Shaping a minibinder against an alphaproteobacterial esterase/lipase

The target is an esterase/lipase superfamily enzyme from Alphaproteobacteria, possibly a single domain of it, and the binder is a helical miniprotein of 88 residues. All structures here are computer predictions, and every outcome is calculated from the modelled interface rather than measured.

Target sequence: MILLFVPVVLTGCSRPPELIGIDNPTMPAESVADVTRHQIFIMSTRQSSEVVGAFYSGLRAPELGLASVDVTVPPNHVVGGLERAKRMPPDPRKEFAIVDPIIYRNDASFVAQINRELAKRPPGERKILLFVHGYNNTASDALLRLTQFVQDTGYQGVPVLFTWASAAKAPRYVYDLNSALIARGKLKELSDVLASTRAEGVDIFAHSMGTFLTMEGLVDAAQAGRLGTRKNIDHIVLASPDIDIDLFRTQIALLPKAIVDKMYVLISKDDSALRFSRKIAGGVPRVGAADAAELEKLGVTVVDLSDVNDSSSGSHSKFAGSPEVVKLIGAGLNSVGRFGDSPSLGQFLTGVPIRIFGN

Starting design: SEGLEKLKNYVEEMKEYAKKANPEERKIILDLVEMSEEFIKSAEERREYGSLLLTYAKQNADKSELLNRIYKRLYELAEMVDEELARQ

Computed backbone of the complex, before any changes:
């Protein structure tokens, strides 16, 4: 008699399937009419994974990994939505699919492929978007969100995901914070790789705990005299920053004014995730739910989303889940100047409940 | 779902625990009630709120036997809810 005991391992609960390299065998993504296809470049501090669909794990790698994927957007995609498969395989007629993963074994091949994508754009649009995800993300989570963001903002440059070893498991908030700090050690190498491309400039977009990682990287680069010396940084967008406001004041004070002038902080006072992370982190306000006037005193531009209707009940993802916010960000990132200087932005802001402070 | 209904019922139990708790326990338990209610509500952000809920519960579990018991039960229920959603 064989007794089968299945131990209950309650890690990483409630995750949608990991989807990297999972095409549909009976309805391949390439066979579906009118899908939109995006190549997403990946720079990773995650260990690789042999688990089907994972490609990367929640474990920390000693090296910076270089990869790309293609992500398809279904033809009936709704702006602000993320049509994600609840089980493998995705149906590319209705759901995003992540296909054709490529591993780059050296910097030169990765840079060469980015340069080929940059060359497809006219001069002035040959930019890189560096996207830094928040905590509690698998690589699949981050890839899908970045693709939806690029699709819905109409971003014209080449998207690059920096994916760091978020465990995407309960209760791993502190593990993820430490993983972000460890990933900080690779930001110089990441910057050097991107600087060797033919990009005309870099836009940086970071969400939640990814903003903490990003701010630490900016400070390290500034203190070393490296910040902005090789590639122009055009915009720095910090969405829902999960940063202690006292820490943020210290970080800003260490940055050149020319860099601070390029910073746009998206806040929402009704962000319940940040209210909860505040409790975990000792009760000091988090930047993304802080007072706009206090942040403006630091010299950053504040984009207050508090009055925007929440497309999710937590108000933590308005940057991607709200069509009016997505259009604002698209108008700003696709412009040469500051967000407030865009003619299309000024026209758009008429009649929407978005306030901008400190332009 | 069975996990979601059990969690809703446990939220009501936690409210009763809070009435009898000392002031520090009461504050923590009411925070856990609020976080649990957000976890129940937020379909797309459930993963994020579940992680925050369990991190806060674990962080406080060593403060008393009551809080340790609450953490263990919330862990079981949150995992149950999350597994049921993954199968949909």
């Amino acid at each position: 008699m064989i007794l089968l005991f299945v131990p209950v391992v309650l890690t990483g609960c409630s995750r949608p399937p990991e989807l990297i390299g999972i095409d549909n065998p009976t309805m391949p993504a390439e066979s579906v009419a009118d899908v939109t296809r995006h190549q997403i470049f990946i720079m990773s501090t995650r260990q690789s994974s042999e688990v089907v669909g994972a490609f990367y794990s929640g474990l920390r790698a000693p090296e910076l990994g270089l990869a790309s994927v293609d992500v398809t957007v279904p033809p009936n995609h709704v702006v602000g939505g993320l049509e994600r498969a609840k089980r493998m395989p995705p149906d590319p007629r209705k759901e995003f699919a992540i296909v054709d993963p490529i591993i780059y074994r050296n910097d030169a091949s990765f840079v060469a492929q980015i340069n080929r994508e940059l060359a497809k754009r006219p001069p002035g649009e040959r930019k890189i978007l560096l996207f830094v995800h928040g905590y509690n993300n698998t690589a699949s989570d981050a890839l899908l969100r970045l693709t939806q963001f690029v699709q819905d903002t109409g971003y014209q440059g080449v998207p690059v995901l920096f994916t760091w070893a978020s465990a995407a498991k309960a209760p791993r908030y502190v593990y993820d914070l430490n993983s972000a700090l460890i990933a900080r050690g690779k930001l110089k190498e990441l910057s050097d790789v991107l600087a060797s491309t033919r990009a005309e400039g870099v836009d940086i977009f970071a969400h939640s705990m990814g903003t903490f990682l990003t701010m630490e990287g900016l400070v390290d680069a500034a203190q070393a005299g490296r910040l902005g010396t090789r590639k122009n940084i055009d915009h720095i967008v910090l969405a829902s920053p999960d940063i202690d406001i006292d820490l943020f004041r210290t970080q800003i004070a260490l940055l050149p004014k020319a860099i601070v002038d390029k910073m746009y902080v998206l806040i929402s006072k009704d962000d319940s995730a940040l209210r909860f992370s505040r409790k975990i982190a000792g009760g000091v306000p988090r930047v993304g739910a802080a007072d706009a006037a206090e942040l403006e005193k630091l010299g950053v531009t504040v984009v207050d989303l508090s009055d925007v209707n929440d497309s999710s009940s937590g108000s933590h993802s308005k940057f991607a889940g709200s069509p009016e916010v997505v259009k604002l960000i698209g108008a700003g990132l696709n412009s040469v100047g500051r967000f407030g200087d865009s003619p299309s932005l000024g026209q758009f802001l008429t009649g929407v409940p978005i306030r901008i402070f400190g332009n | 779902s069975e996990g979601l209904e059990k969690l809703k019922n446990y939220v009501e139990e936690m409210k009763e625990y809070a009435k009898k708790a000392n002031p520090e326990e009461r504050k923590i338990i009411l925070d856990l009630v609020e976080m649990s209610e957000e976890f129940i509500k937020s379909a797309e952000e459930r993963r994020e709120y579940g992680s925050l809920l369990l991190t806060y519960a674990k962080q406080n579990a060593d403060k008393s036997e009551l809080l340790n018991r609450i953490y263990k039960r919330l862990y079981e229920l949150a995992e149950m809810v999350d597994e049921e959603l993954a199968r949909q």

The starting design meets the target mainly through helices 2 and 3. On helix 3, Leu52 nestles among the target's Tyr135, Tyr173, Ala273, Phe276, Ser277 and Ile280, flanked by the binder's Tyr49, Thr55 and Tyr56. Helix 2 lays Met35 against target Phe276, while its Asp31 and Glu34 form salt bridges with target Lys279 and Arg275, respectively. Binder Arg47 pairs with target Asp141 but also lies near the target's positively charged Arg15 and Arg84. Each step mutates the parent sequence, meaning the best design so far.

1. E44V gives a predicted gain. In the loop before binder helix 3, Glu44 has no lasting contact with the target, whereas valine grazes target Arg145 and Ser312. The binder also shifts: its Glu45 gains a hydrogen bond to target Ser317, and its Leu54 leaves target Pro171. Since valine touches so little, the benefit may come from this repositioning. The mutation joins the parent sequence.

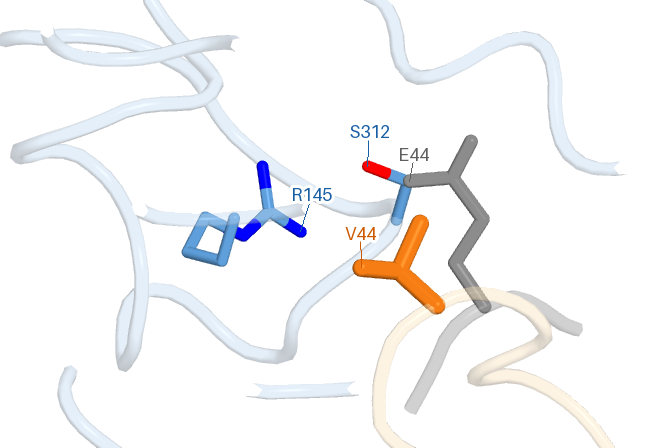
E44V near target Arg145 and Ser312, with the old side chain in gray, the new one in orange and target residues in blue. These views use one predicted model apiece and draw its polar contacts as dashes; the discussion ignores those that don't recur across predictions.

2. E34K + D82N is predicted to destabilize the complex and is dropped. Lysine at binder position 34 gives up the salt bridge to target Arg275 and most of the contact with target Phe276. On helix 4, Asn82 loses the aspartate's faint contact with target Ser14. Bringing a positive charge to a positive patch is a plausible cause, though the two mutations cannot be separated.

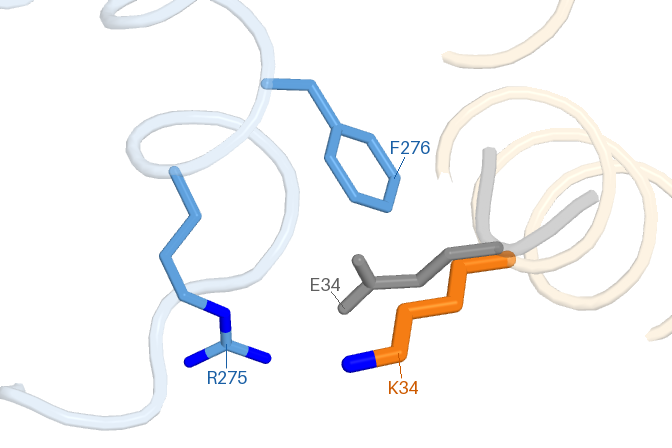
E34K beside target Arg275 and Phe276.

3. V44D leaves predicted stability about the same, so valine stays. Aspartate brushes target Ser312 and Ser313 as lightly as valine brushes Arg145 and Ser312. Because an acid does as well here, the gain in step 1 is unlikely to reflect hydrophobicity or the removal of charge. A side chain shorter than glutamate may simply suit the loop.

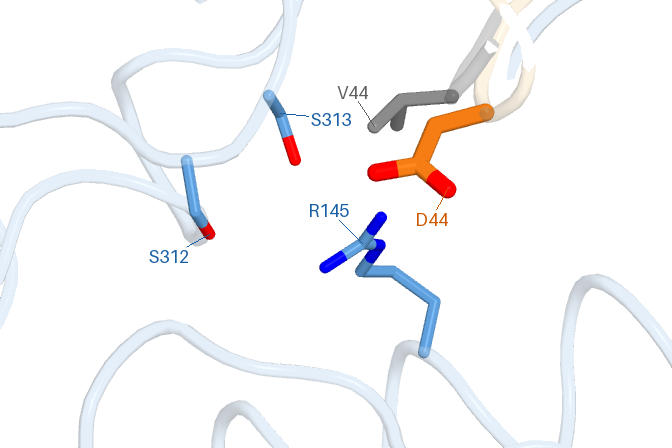
V44D with target Arg145, Ser312 and Ser313.

4. E45R + E48V + Y56L brings a large predicted loss and is discarded. In the parent sequence, Glu45 hydrogen-bonds to target Ser317, Glu48 rests on target Tyr135 and bonds to His316, and Tyr56 lies against target Lys279 and Ile280. The mutant cannot be placed reliably on the target, so its contacts are unknown. Replacing both acids and an aromatic ring may remove too much support at once.

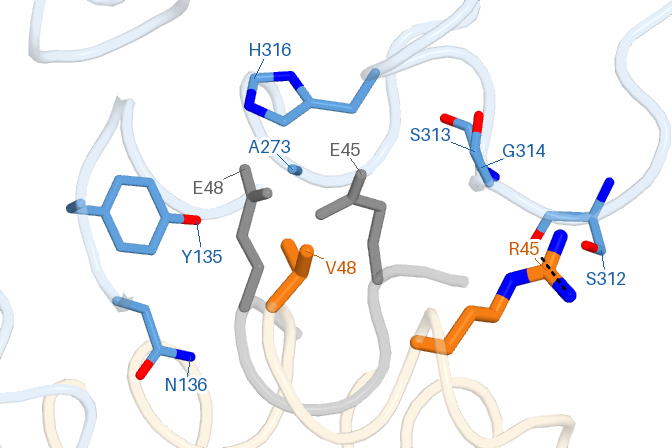
E45R and E48V with target Tyr135, Asn136, Ala273, Ser312, Ser313, Gly314 and His316.

5. With E34L + R47Q, the prediction is essentially unchanged, and the parent sequence stands. Binder Leu34 loses the salt bridge to target Arg275 and only skims Phe276. Binder Gln47 loses the bridge to target Asp141, but escapes the like charge of target Arg84 and hydrogen-bonds to target Arg15 and the Ser14 backbone. Neither salt bridge appears indispensable, perhaps because the new hydrogen bonds and reduced repulsion compensate.

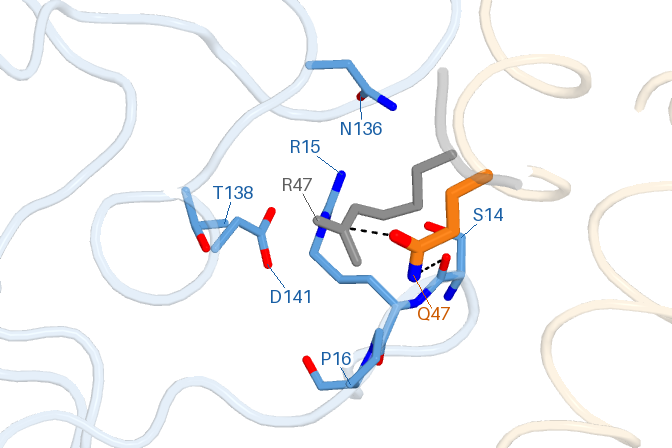
R47Q among target Ser14, Arg15, Pro16, Asn136 and Asp141.

6. M35E + A86D produces a predicted loss and is not kept. Binder Glu35 still lies against target Phe276, while Asp86 trades alanine's light touch on target Arg15 for contact with Ser14. Helix 2 gains salt bridges to target Arg275 and Lys279, but binder Glu45 and Arg47 lose hydrogen bonds. A carboxylate is probably a poorer partner than methionine for an aromatic ring, although either mutation could be responsible.

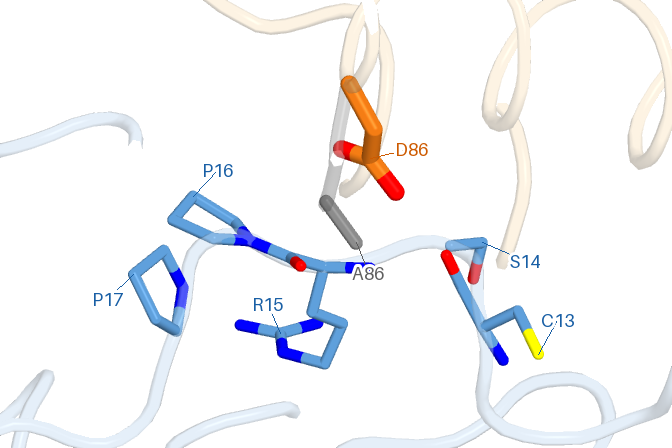
A86D beside the target stretch from Cys13 to Pro17.

7. E48D + E79N + M80Q is predicted to stabilize the complex greatly, and all three mutations enter the parent sequence. Binder Asp48, one carbon shorter than glutamate, stays against target Tyr135 and hydrogen-bonds to target Asn136 instead of His316. The neighbouring binder loop settles against target Ser313, Gly314 and Ser315. Binder Asn79 loses faint contacts with target Val9 and Ala170, and position 80 has no stable contact before or after. Asp48 is the likeliest contributor, but this step alone cannot establish that.

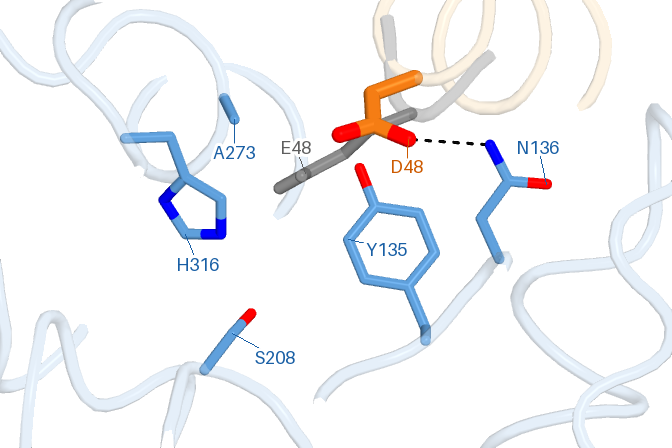
E48D with target Tyr135, Asn136, Ser208, Ala273 and His316.

8. D48E + Y56F comes out as a predicted loss and is set aside. Binder Glu48 exchanges the hydrogen bond to target Asn136 for bonds to Tyr135 and His316, and binder Glu45 loses its bond to the backbone of target Ser315. Phe56 preserves the tyrosine's contacts with target Lys279 and Ile280. That points toward position 48, despite its new hydrogen bonds, without ruling out a role for the missing hydroxyl.

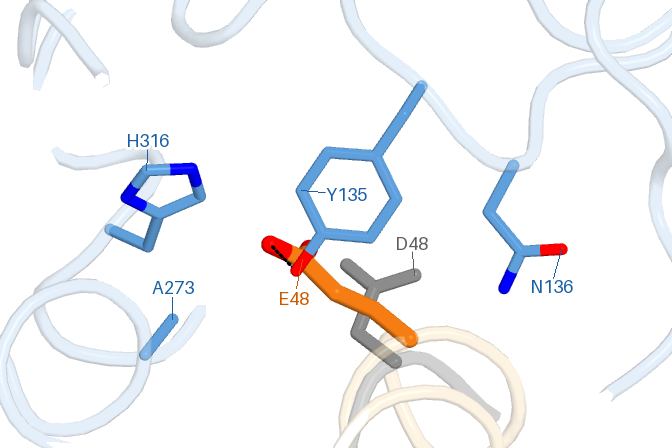
D48E with target Tyr135, Asn136, Ala273 and His316.

9. Y49G is predicted to destabilize the complex severely, so tyrosine remains. Its ring covers target Ser272, Ala273 and Phe276, and glycine holds none of these contacts. The binder loop also slips from target Ser313, Gly314 and Ser315. The tyrosine probably both fills this surface and braces the loop, and glycine's flexibility may weaken helix 3 as well.

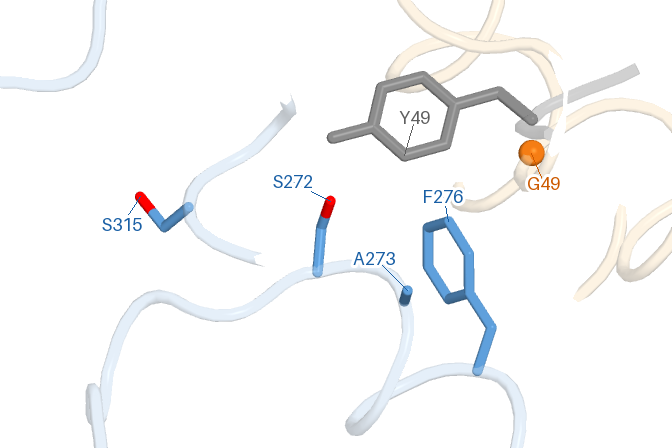
Y49G facing target Ser272, Ala273, Phe276 and Ser315.

10. R47H yields a predicted loss and is dropped. Histidine stays against target Arg15 and makes a backbone hydrogen bond to target Asn136, but loses arginine's contact with Pro16 and its salt bridge to Asp141. The binder loop's contacts rearrange too. Since Gln47 also lacks that bridge in step 5 at no net cost, charge may be only part of the explanation. The short, rigid ring may be less able to find substitute partners.

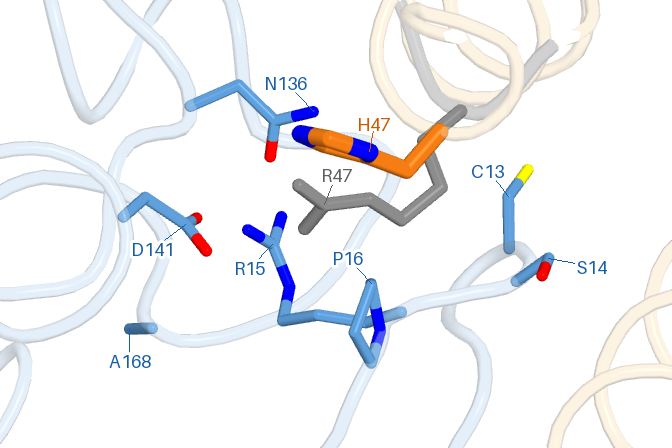
R47H among target Ser14, Arg15, Pro16, Asn136 and Asp141.

11. R87L makes no appreciable difference to predicted stability and is not adopted. The binder's Arg87, near the end of helix 4, makes a backbone hydrogen bond to the target's own Arg87, which leucine only grazes. This peripheral contact seems to contribute little.

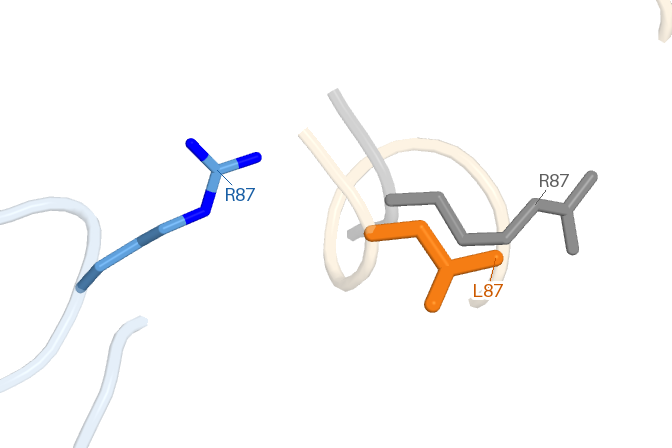
The binder's R87L next to the target's Arg87.

12. L54R is predicted to be roughly neutral, leaving the parent sequence as it is. Binder Leu54 leans on target Ala170 and Pro171, while arginine keeps only Ala170, and binder Leu52 loses touch with target Ser277. The hydrocarbon stem of arginine may stand in for much of the leucine.

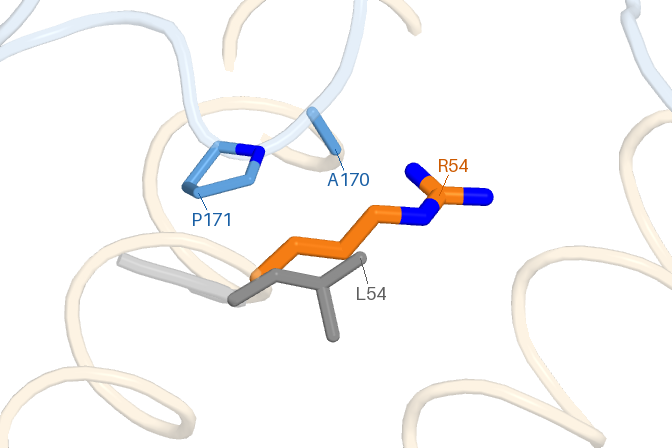
L54R beside target Ala170 and Pro171.

13. D48E on its own is predicted to destabilize the complex, and aspartate is retained. Where Asp48 sits firmly on target Tyr135 and hydrogen-bonds to Asn136, glutamate makes only glancing contact with both. The charge is the same, so side-chain length is the likely issue. This isolates a benefit from Asp48, though it need not account for the whole gain in step 7.

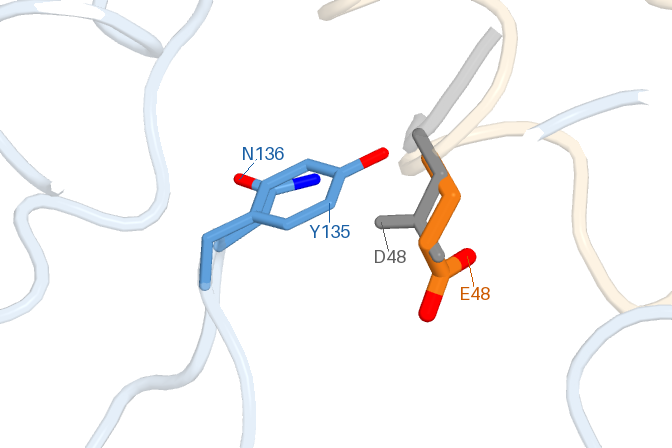
D48E next to target Tyr135 and Asn136.

14. R47D + D82W + A86N results in a predicted loss and is discarded. Binder Asp47 makes a backbone hydrogen bond to target Asn136 but gives up target Arg15, Pro16 and the salt bridge to Asp141, which it may now repel. On helix 4, position 82 moves from target Ser14 to Ala170, and position 86 swaps light contacts with target Cys13, Ser14 and Arg87 for one with Arg15. The whole binder shifts, so the cost cannot be assigned to one mutation.

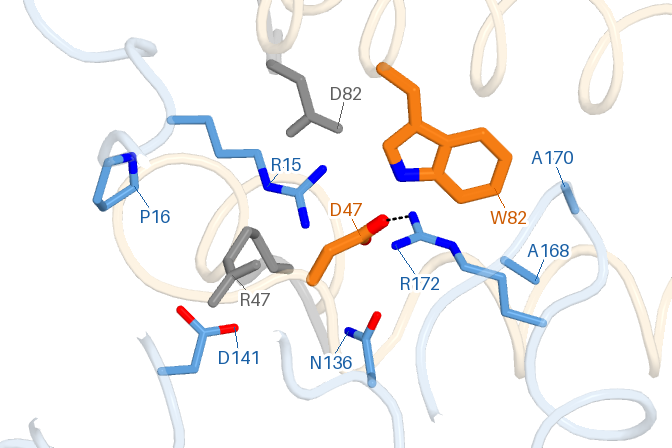
R47D and D82W with target Arg15, Pro16, Asn136, Asp141, Ala170 and Arg172.

15. For D31E + R47K + L54E, the predicted loss is large, and none is carried forward. Binder Glu31 still touches target Lys279 but no longer forms the salt bridge. Lys47 keeps the bridge to target Asp141, yet loses Pro16 and brings its charge close to target Arg15. Glu54 only skims target Pro171, and both it and binder Ser51 lose target Ala170. Any of these could matter, and two of the swaps show that conserving charge does not guarantee conserving contacts.

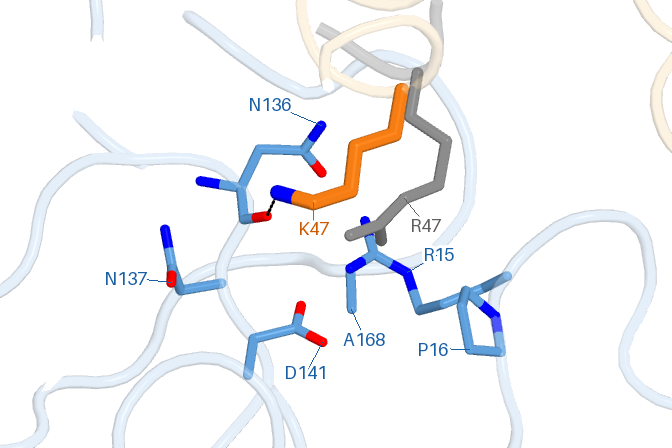
R47K among target Arg15, Pro16, Asn136, Asn137 and Asp141.

16. A43P + L85E delivers a predicted gain, and both mutations are kept. Neither binder position has a lasting target contact before or after, and the only new feature is binder Arg47 approaching the like-charged target Arg84. The contacts do not explain this result. Proline might stiffen the loop, or glutamate might suit the surface of helix 4, but both ideas are conjecture.

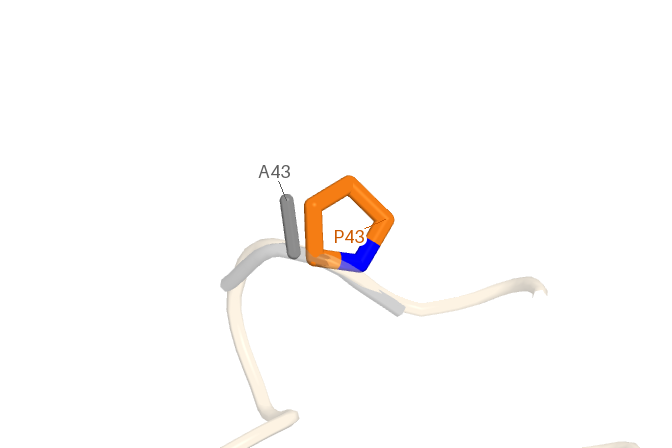
A43P in the binder loop, with no target residue near enough to be drawn.

The best design is the one from step 16, a large predicted gain over the start. It carries A43P + E44V + E48D + E79N + M80Q + L85E.

Final design: SEGLEKLKNYVEEMKEYAKKANPEERKIILDLVEMSEEFIKSPVERRDYGSLLLTYAKQNADKSELLNRIYKRLYELANQVDEEEARQ

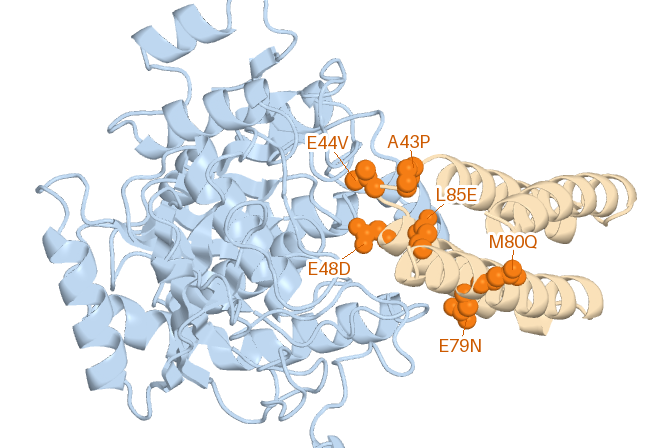
The final complex, with the target in pale blue, the binder in pale orange and side chains that differ from the start as orange spheres.

For this target, the predictions favor a nonpolar binder face over target Ala273, Phe276 and Ile280. Binder Tyr49 has the clearest support, since removing its bulky ring is very costly. Leu52 sits at the centre of this face, with Met35, Thr55 and Tyr56 around it, although Leu52 and Thr55 are never mutated and the other two change only in combinations.

Beside that face, the predictions favor a short acid, Asp48, against target Tyr135 and Asn136. Binder position 47 suits arginine, with glutamine a possible alternative. In the loop, valine or aspartate at 44 does better than glutamate, and Glu45 hydrogen-bonds to the target backbone around His316. The binder's Asp31 and Glu34 complement target Lys279 and Arg275, while its position 54 tolerates arginine and its position 87 leucine.

The predictions argue directly against glycine at binder position 49, glutamate at 48 and histidine at 47. With less certainty, because the mutations come in groups, they also disfavor reversing the charge at 34, 45 or 47, lengthening Asp31, and placing acids at 35 or 54, where the target offers a nonpolar surface.